Researcher: The target is a DUF3717 domain-containing protein: MNAITLPQIEAAINYWRNVSPSTGDESRLCPEAAALATPYALMIMSHRRELPMADIGDKARDALARWRAAGGE

The starting nanobody, numbered sequentially along its chain, is: QVQLVESGGGLVQAGGSLRLSCAASGYLPGVAMMGWYRQAPGKERELVAGIFIKTGSTYYADSVKGRFTISRDNAKNTVYLQMNSLKPEDTAVYYCAAAKLREIIELYWGQGTQVTVSS

Predicted structure:
Amino acid sequence: MNAITLPQIEAAINYWRNVSPSTGDESRLCPEAAALATPYALMIMSHRRELPMADIGDKARDALARWRAAGGE
Amino acid sequence: QVQLVESGGGLVQAGGSLRLSCAASGYLPGVAMMGWYRQAPGKERELVAGIFIKTGSTYYADSVKGRFTISRDNAKNTVYLQMNSLKPEDTAVYYCAAAKLREIIELYWGQGTQVTVSS
């Protein structure tokens, strides 16, 4: 995968929230969801619907790869 | 639930410098990124610079790279934009923004501060 889209990163964050759910005030996320928050925030703030995988940090890239392996599209 | 207050705008001659400040308050956990946008008359609002709260990494639009620097004072919950070598095309209203992750990213905005660069 050469780039991640906005719907894909939203789906990946949602996947990781369901794997390690938090209840109540969710100021803390599991490590994978937290790592995805960085590229997601950049995409929203810069009005980008795609982000090259090369611009994504290692922890976020790993979280995406594992989401894909679990059946994510 | 996040309040942002900008300051530091004004009138400056081309080649000059200004430093904008954005003080953040309210419930800040979950804020992933803060940044500065600008909007010139008749143009769309554009992200100029951003700083990631967790890592301190920065983002700059190509038009300001090497001239503008974003930084943060964690003790004061304040983000700064140092603007050097200002040009007339930098004239705009500058807005502080915060991207907070709830179920999706929610954006919070300041009221804006005018920057006018005269030739």

Modeller: All structures and binding effects here are computed, not measured.

Researcher: What does I to V at position 105 in CDR3 do?

Modeller: It is predicted to be very harmful. The binder's I105 rests against target Y40, A41 and I44, and its backbone hydrogen-bonds to Y40. With valine, no reliable complex emerges. Valine is just one carbon shorter, so isoleucine's full reach probably matters on this hydrophobic helix face.

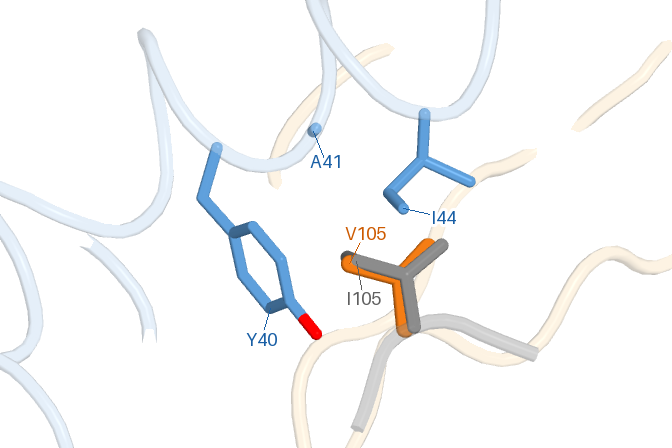
I to V at position 105 beside target Y40, A41 and I44, with the old side chain gray, the new one orange and target residues blue. Here and below, any dashes link polar atoms that lie close in one sampled model; the text counts only contacts that most of the models share.

Researcher: And K to R at position 54 in CDR2, with A to Y at position 97 in CDR3?

Modeller: That mutant ranks far worse. K54 only grazes target A34, as A97 does target M45, and after the mutations the binding position is uncertain. A tyrosine ring may not fit where alanine sat, but the two effects cannot be separated here.

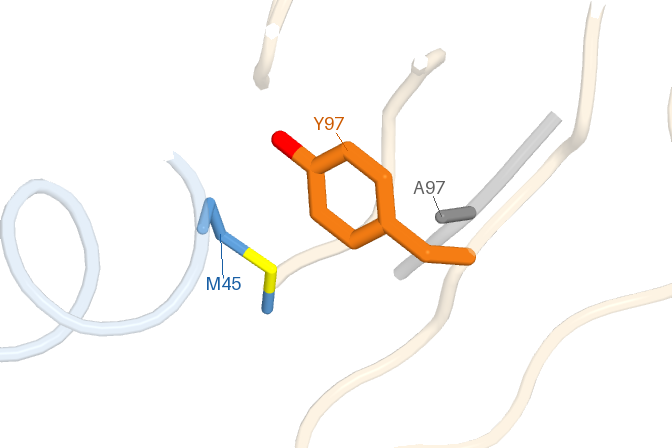
A to Y at position 97, with target M45.

Researcher: How about G to L at position 30 in CDR1?

Modeller: Predicted binding is improved. Glycine makes no consistent contact, whereas leucine lies against S27 and L29 in a target loop. The binder's L101 also gains target L29, though E103 loses a backbone hydrogen bond to target R17. A small leucine cluster plausibly outweighs that loss. This becomes the running best.

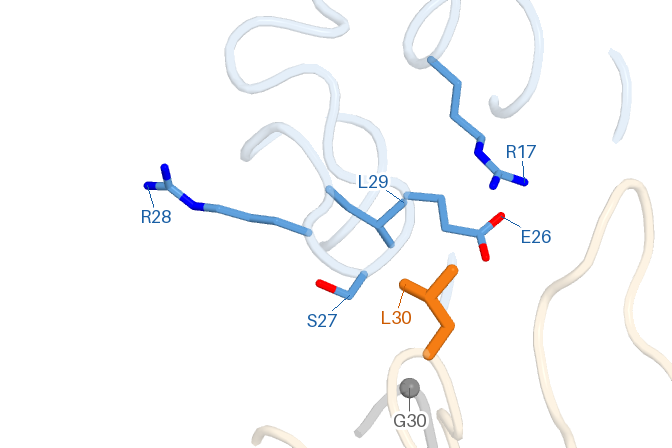
G to L at position 30, with target R17 and E26 to L29.

Researcher: What about G to A at position 35 in CDR1, plus F to Y at position 52 in CDR2?

Modeller: The predicted effect is strongly negative. G35 just brushes target M45, while F52 sits against target T38 and L42. The mutant has no dependable docking. Either the added methyl or the added hydroxyl could disturb a close fit.

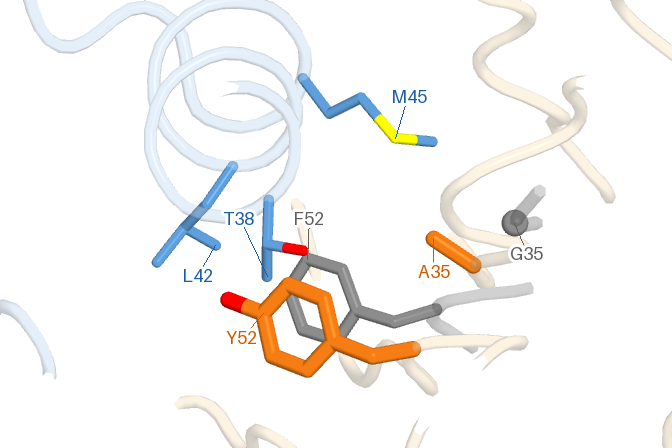
F to Y at position 52 and G to A at position 35, with target T38, L42 and M45.

Researcher: Suppose position 30 goes from L to Y?

Modeller: Expect a much weaker binder. Leucine's contacts with target S27 and L29 give way to a complex that cannot be placed with confidence. Since leucine outranks both glycine and tyrosine, the site seems to suit a medium aliphatic side chain better than a long, rigid aromatic one.

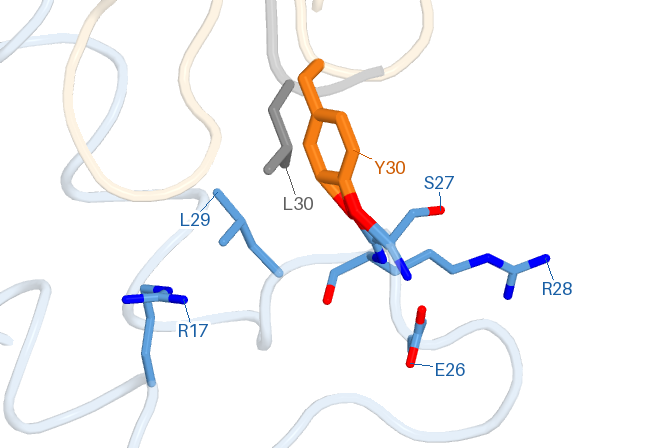
L to Y at position 30, with target R17 and E26 to L29.

Researcher: What happens in CDR3 with A to I at position 99 and I to F at position 105?

Modeller: Predicted binding is sharply reduced. A99 meets target M45, next to I105's patch of target Y40, A41 and I44. Enlarging both leaves the arrangement unresolved, perhaps through crowding against the helix, though either could be responsible.

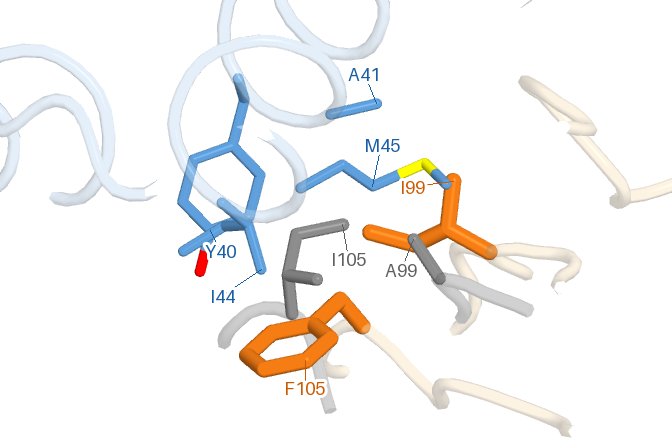
I to F at position 105 and A to I at position 99, with target Y40, A41, I44 and M45.

Researcher: And I to Y at position 105 alone?

Modeller: It ranks far below the running best, with no trustworthy binding geometry to replace isoleucine's contacts at target Y40, A41 and I44. Smaller and larger residues both fare badly, suggesting that this spot selects for shape as well as hydrophobicity.

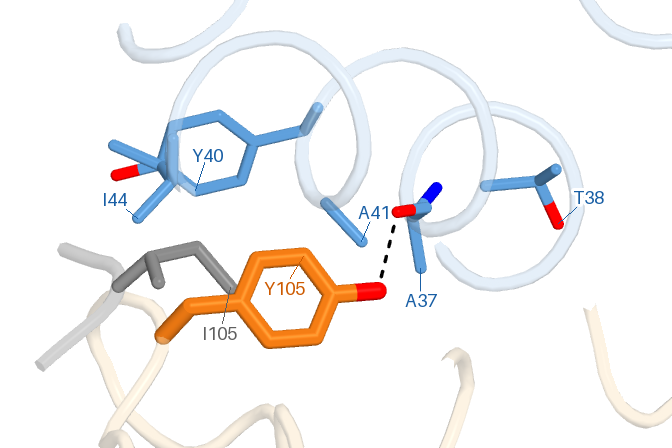
I to Y at position 105, with target A37, T38, Y40, A41 and I44.

Researcher: What of S to G at position 57 in CDR2, with E to R at position 103 in CDR3?

Modeller: The pair is predicted to be helpful. Neither residue at 57 holds a contact. E103 skims target N14 and R17, and R103 skims only R17. These contacts do not explain the gain, and neither mutation can take sole credit. Both join the running best.

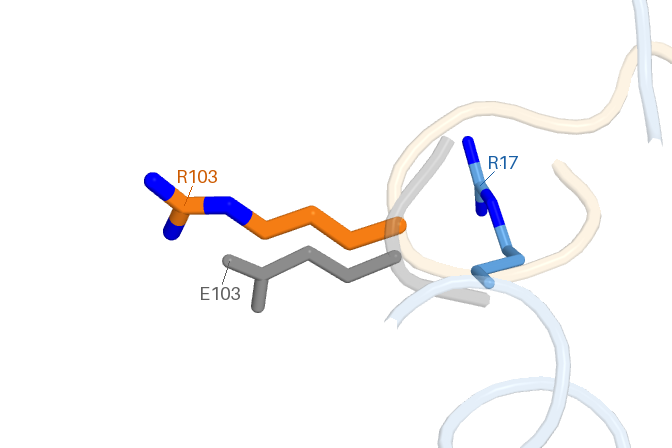
E to R at position 103, with target R17.

Researcher: How do P to F at position 29 and G to V at position 35 fare in CDR1?

Modeller: Their predicted effect is severely negative. The binder's P29 leans on target S27 and G35 lies at the edge of target M45, but the mutant finds no convincing placement. Losing proline could loosen the loop, or valine could crowd position 35. Both mutants that enlarge G35 do poorly, though each carries another mutation.

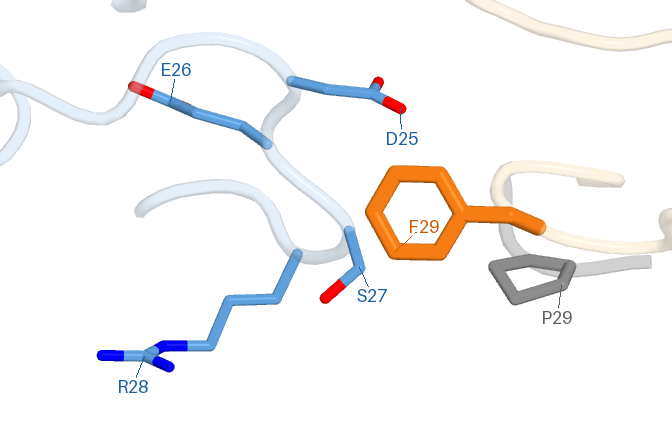
P to F at position 29, laid onto the earlier design's pose, with target D25 to R28.

Researcher: What about T to S at position 55 in CDR2?

Modeller: Predicted binding is essentially unchanged. Neither side chain keeps contact with the target, so the lost methyl probably has little to do there. The running best keeps threonine.

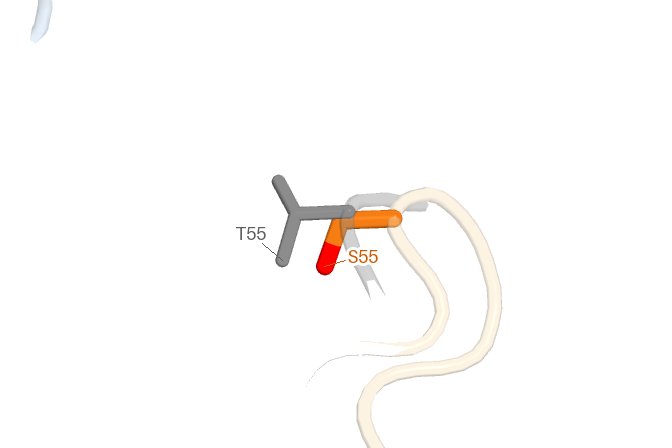
T to S at position 55, with no target residue near enough to draw.

Researcher: And R to K at position 102 in CDR3?

Modeller: It is predicted to be harmless, with no clear gain. Both residues hydrogen-bond to target R17 through their backbone, which this swap preserves along with the positive charge. Arginine stays.

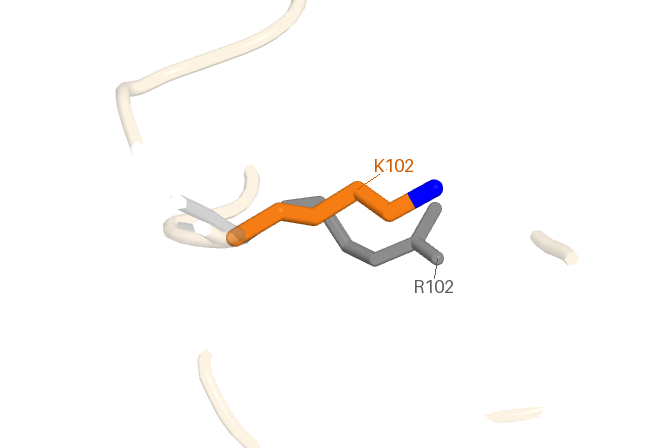
R to K at position 102, with no target residue near enough to draw.

Researcher: What does Y to F at position 27 in CDR1 do?

Modeller: It ranks about the same. The binder's Y27 hydrogen-bonds to target D25 in the starting design, but in the running best it merely grazes target S27. Phenylalanine has no lasting contact, so the hydroxyl seems dispensable by now. Tyrosine is retained.

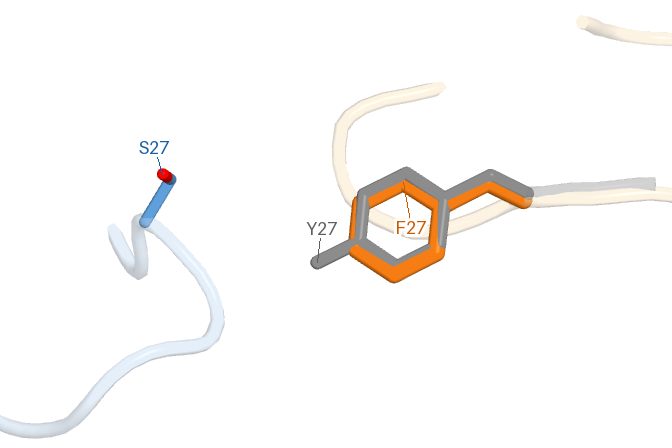
Y to F at position 27, with target S27.

Researcher: What if L to G at position 30 is combined with K to R at position 54?

Modeller: The predicted effect is roughly neutral. Glycine gives up target L29 and only brushes S27, and the binder's L101 loses a contact it has by now with target R17. However, R54 reaches target A34 and A35, hydrogen-bonding to the A34 backbone, where lysine has no regular contact. The binder's A32 also gains target A37, and R103 a backbone hydrogen bond to target R17. Gains and losses may cancel, and the running best stands. R54 being tolerated here points to tyrosine at 97 as the likelier problem in that earlier pair.

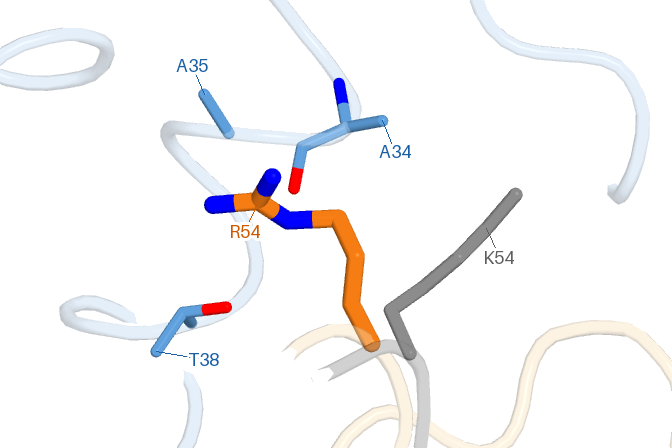
K to R at position 54, with target A34, A35 and T38.

Researcher: How about A to L at position 32 in CDR1?

Modeller: This mutant is expected to be a stronger binder. Alanine scarcely reaches target A37 and A41, while leucine settles against both, probably filling space their short side chains leave open. The binder's R103 also gains a backbone hydrogen bond to target N14, and I104 meets target E10. It is the new running best.

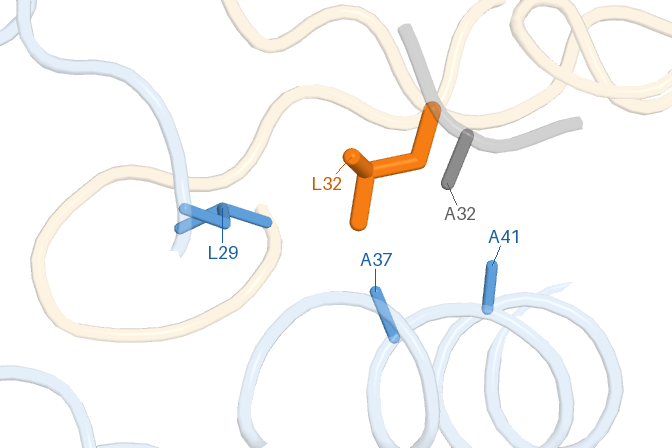
A to L at position 32, with target L29, A37 and A41.

Researcher: And A to W at position 99?

Modeller: Predicted binding is greatly reduced. Alanine already touches target M45, and with tryptophan no credible complex forms. There is probably little spare room here, which also fits the earlier mutant carrying isoleucine at 99.

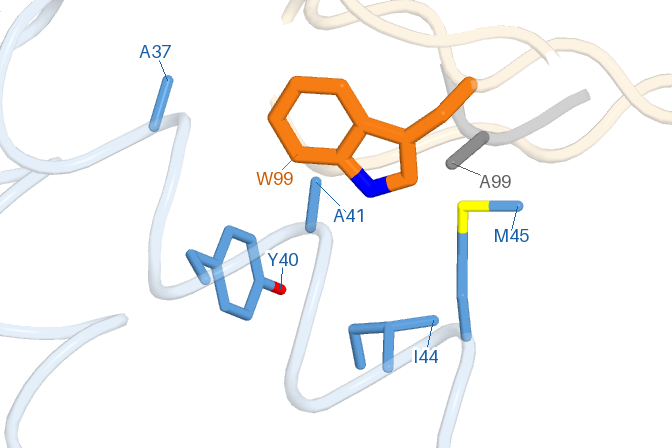
A to W at position 99, with target A37, Y40, A41, I44 and M45.

Researcher: What about F to Y at position 52, with L to Q at position 101 in CDR3?

Modeller: The pair is predicted to be harmful. Y52 keeps phenylalanine's contact with target T38 and adds a hydrogen bond to its backbone, and the binder's L30 gains target R28. But Q101 lies against target Y40, abandoning leucine's contacts with target R17 and L29. Losing that nonpolar packing may be the cost, though it is not isolated. Since Y52 still docks here, alanine at 35 looks more suspect in their earlier pairing.

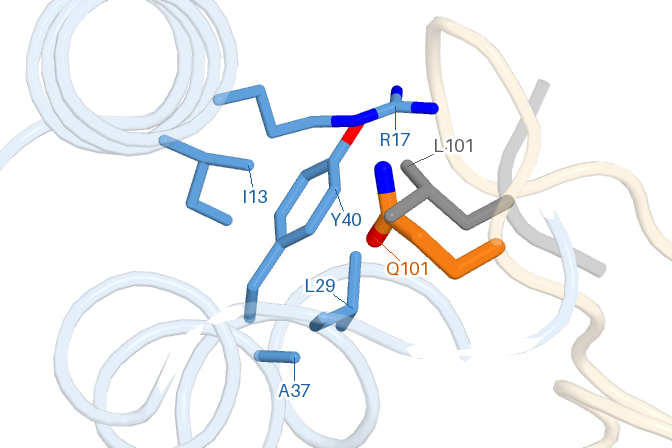
L to Q at position 101, with target I13, R17, L29, A37 and Y40.

Researcher: And L to G at position 101?

Modeller: That ranks far worse. Glycine removes the side chain that spans target R17 and L29, and the docking becomes unreliable. Together with the glutamine mutant, this suggests the site needs nonpolar bulk, although glycine may also loosen CDR3.

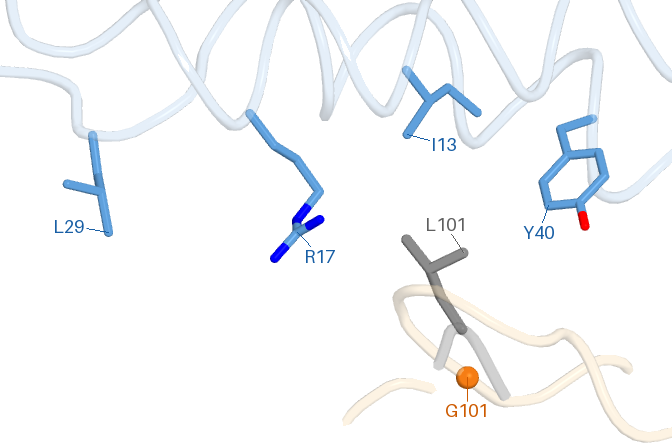
L to G at position 101, with target I13, R17, L29 and Y40.

Researcher: Which design is best overall?

Modeller: The one carrying G to L at position 30, A to L at 32, S to G at 57 and E to R at 103. It ranks far better than the start, with a confidently predicted interface: QVQLVESGGGLVQAGGSLRLSCAASGYLPLVLMMGWYRQAPGKERELVAGIFIKTGGTYYADSVKGRFTISRDNAKNTVYLQMNSLKPEDTAVYYCAAAKLRRIIELYWGQGTQVTVSS

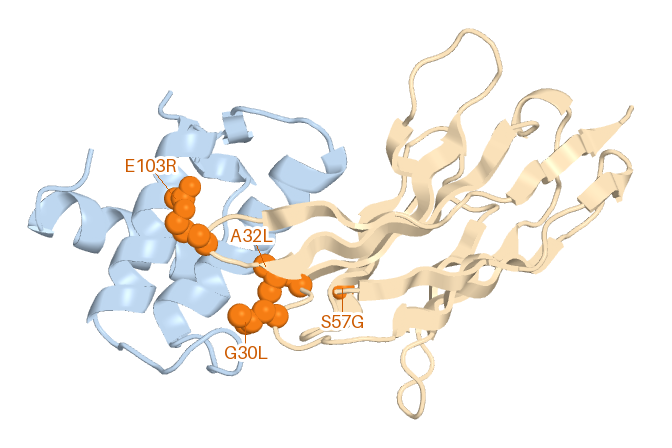
The whole final complex, target pale blue and binder pale orange, with side chains that differ from the start as orange spheres.

Researcher: What does this target want from a binder?

Modeller: The predictions favor closely fitted hydrophobic cover for the target helix running through A37 to S46. The binder's L32 covers A37 and A41, I105 fits Y40, A41 and I44, and L107 adds to I44. Target M45 is surrounded by the binder's M33, A99 and framework Y37 and L47, while the aromatic F52 and Y59 meet target T38 and L42.

Beside that helix, they favor leucines at binder positions 30 and 101 against target L29, with backbone hydrogen bonds from positions 102 and 103 to target R17 and N14. Conservative swaps at binder positions 27, 55 and 102 make little predicted difference.

They disfavor valine or aromatics at 105, tyrosine at 30, bulk at 99 and removing the side chain at 101. Less certainly, because those mutations come in pairs, they favor keeping binder positions 35 and 97 small and 101 nonpolar.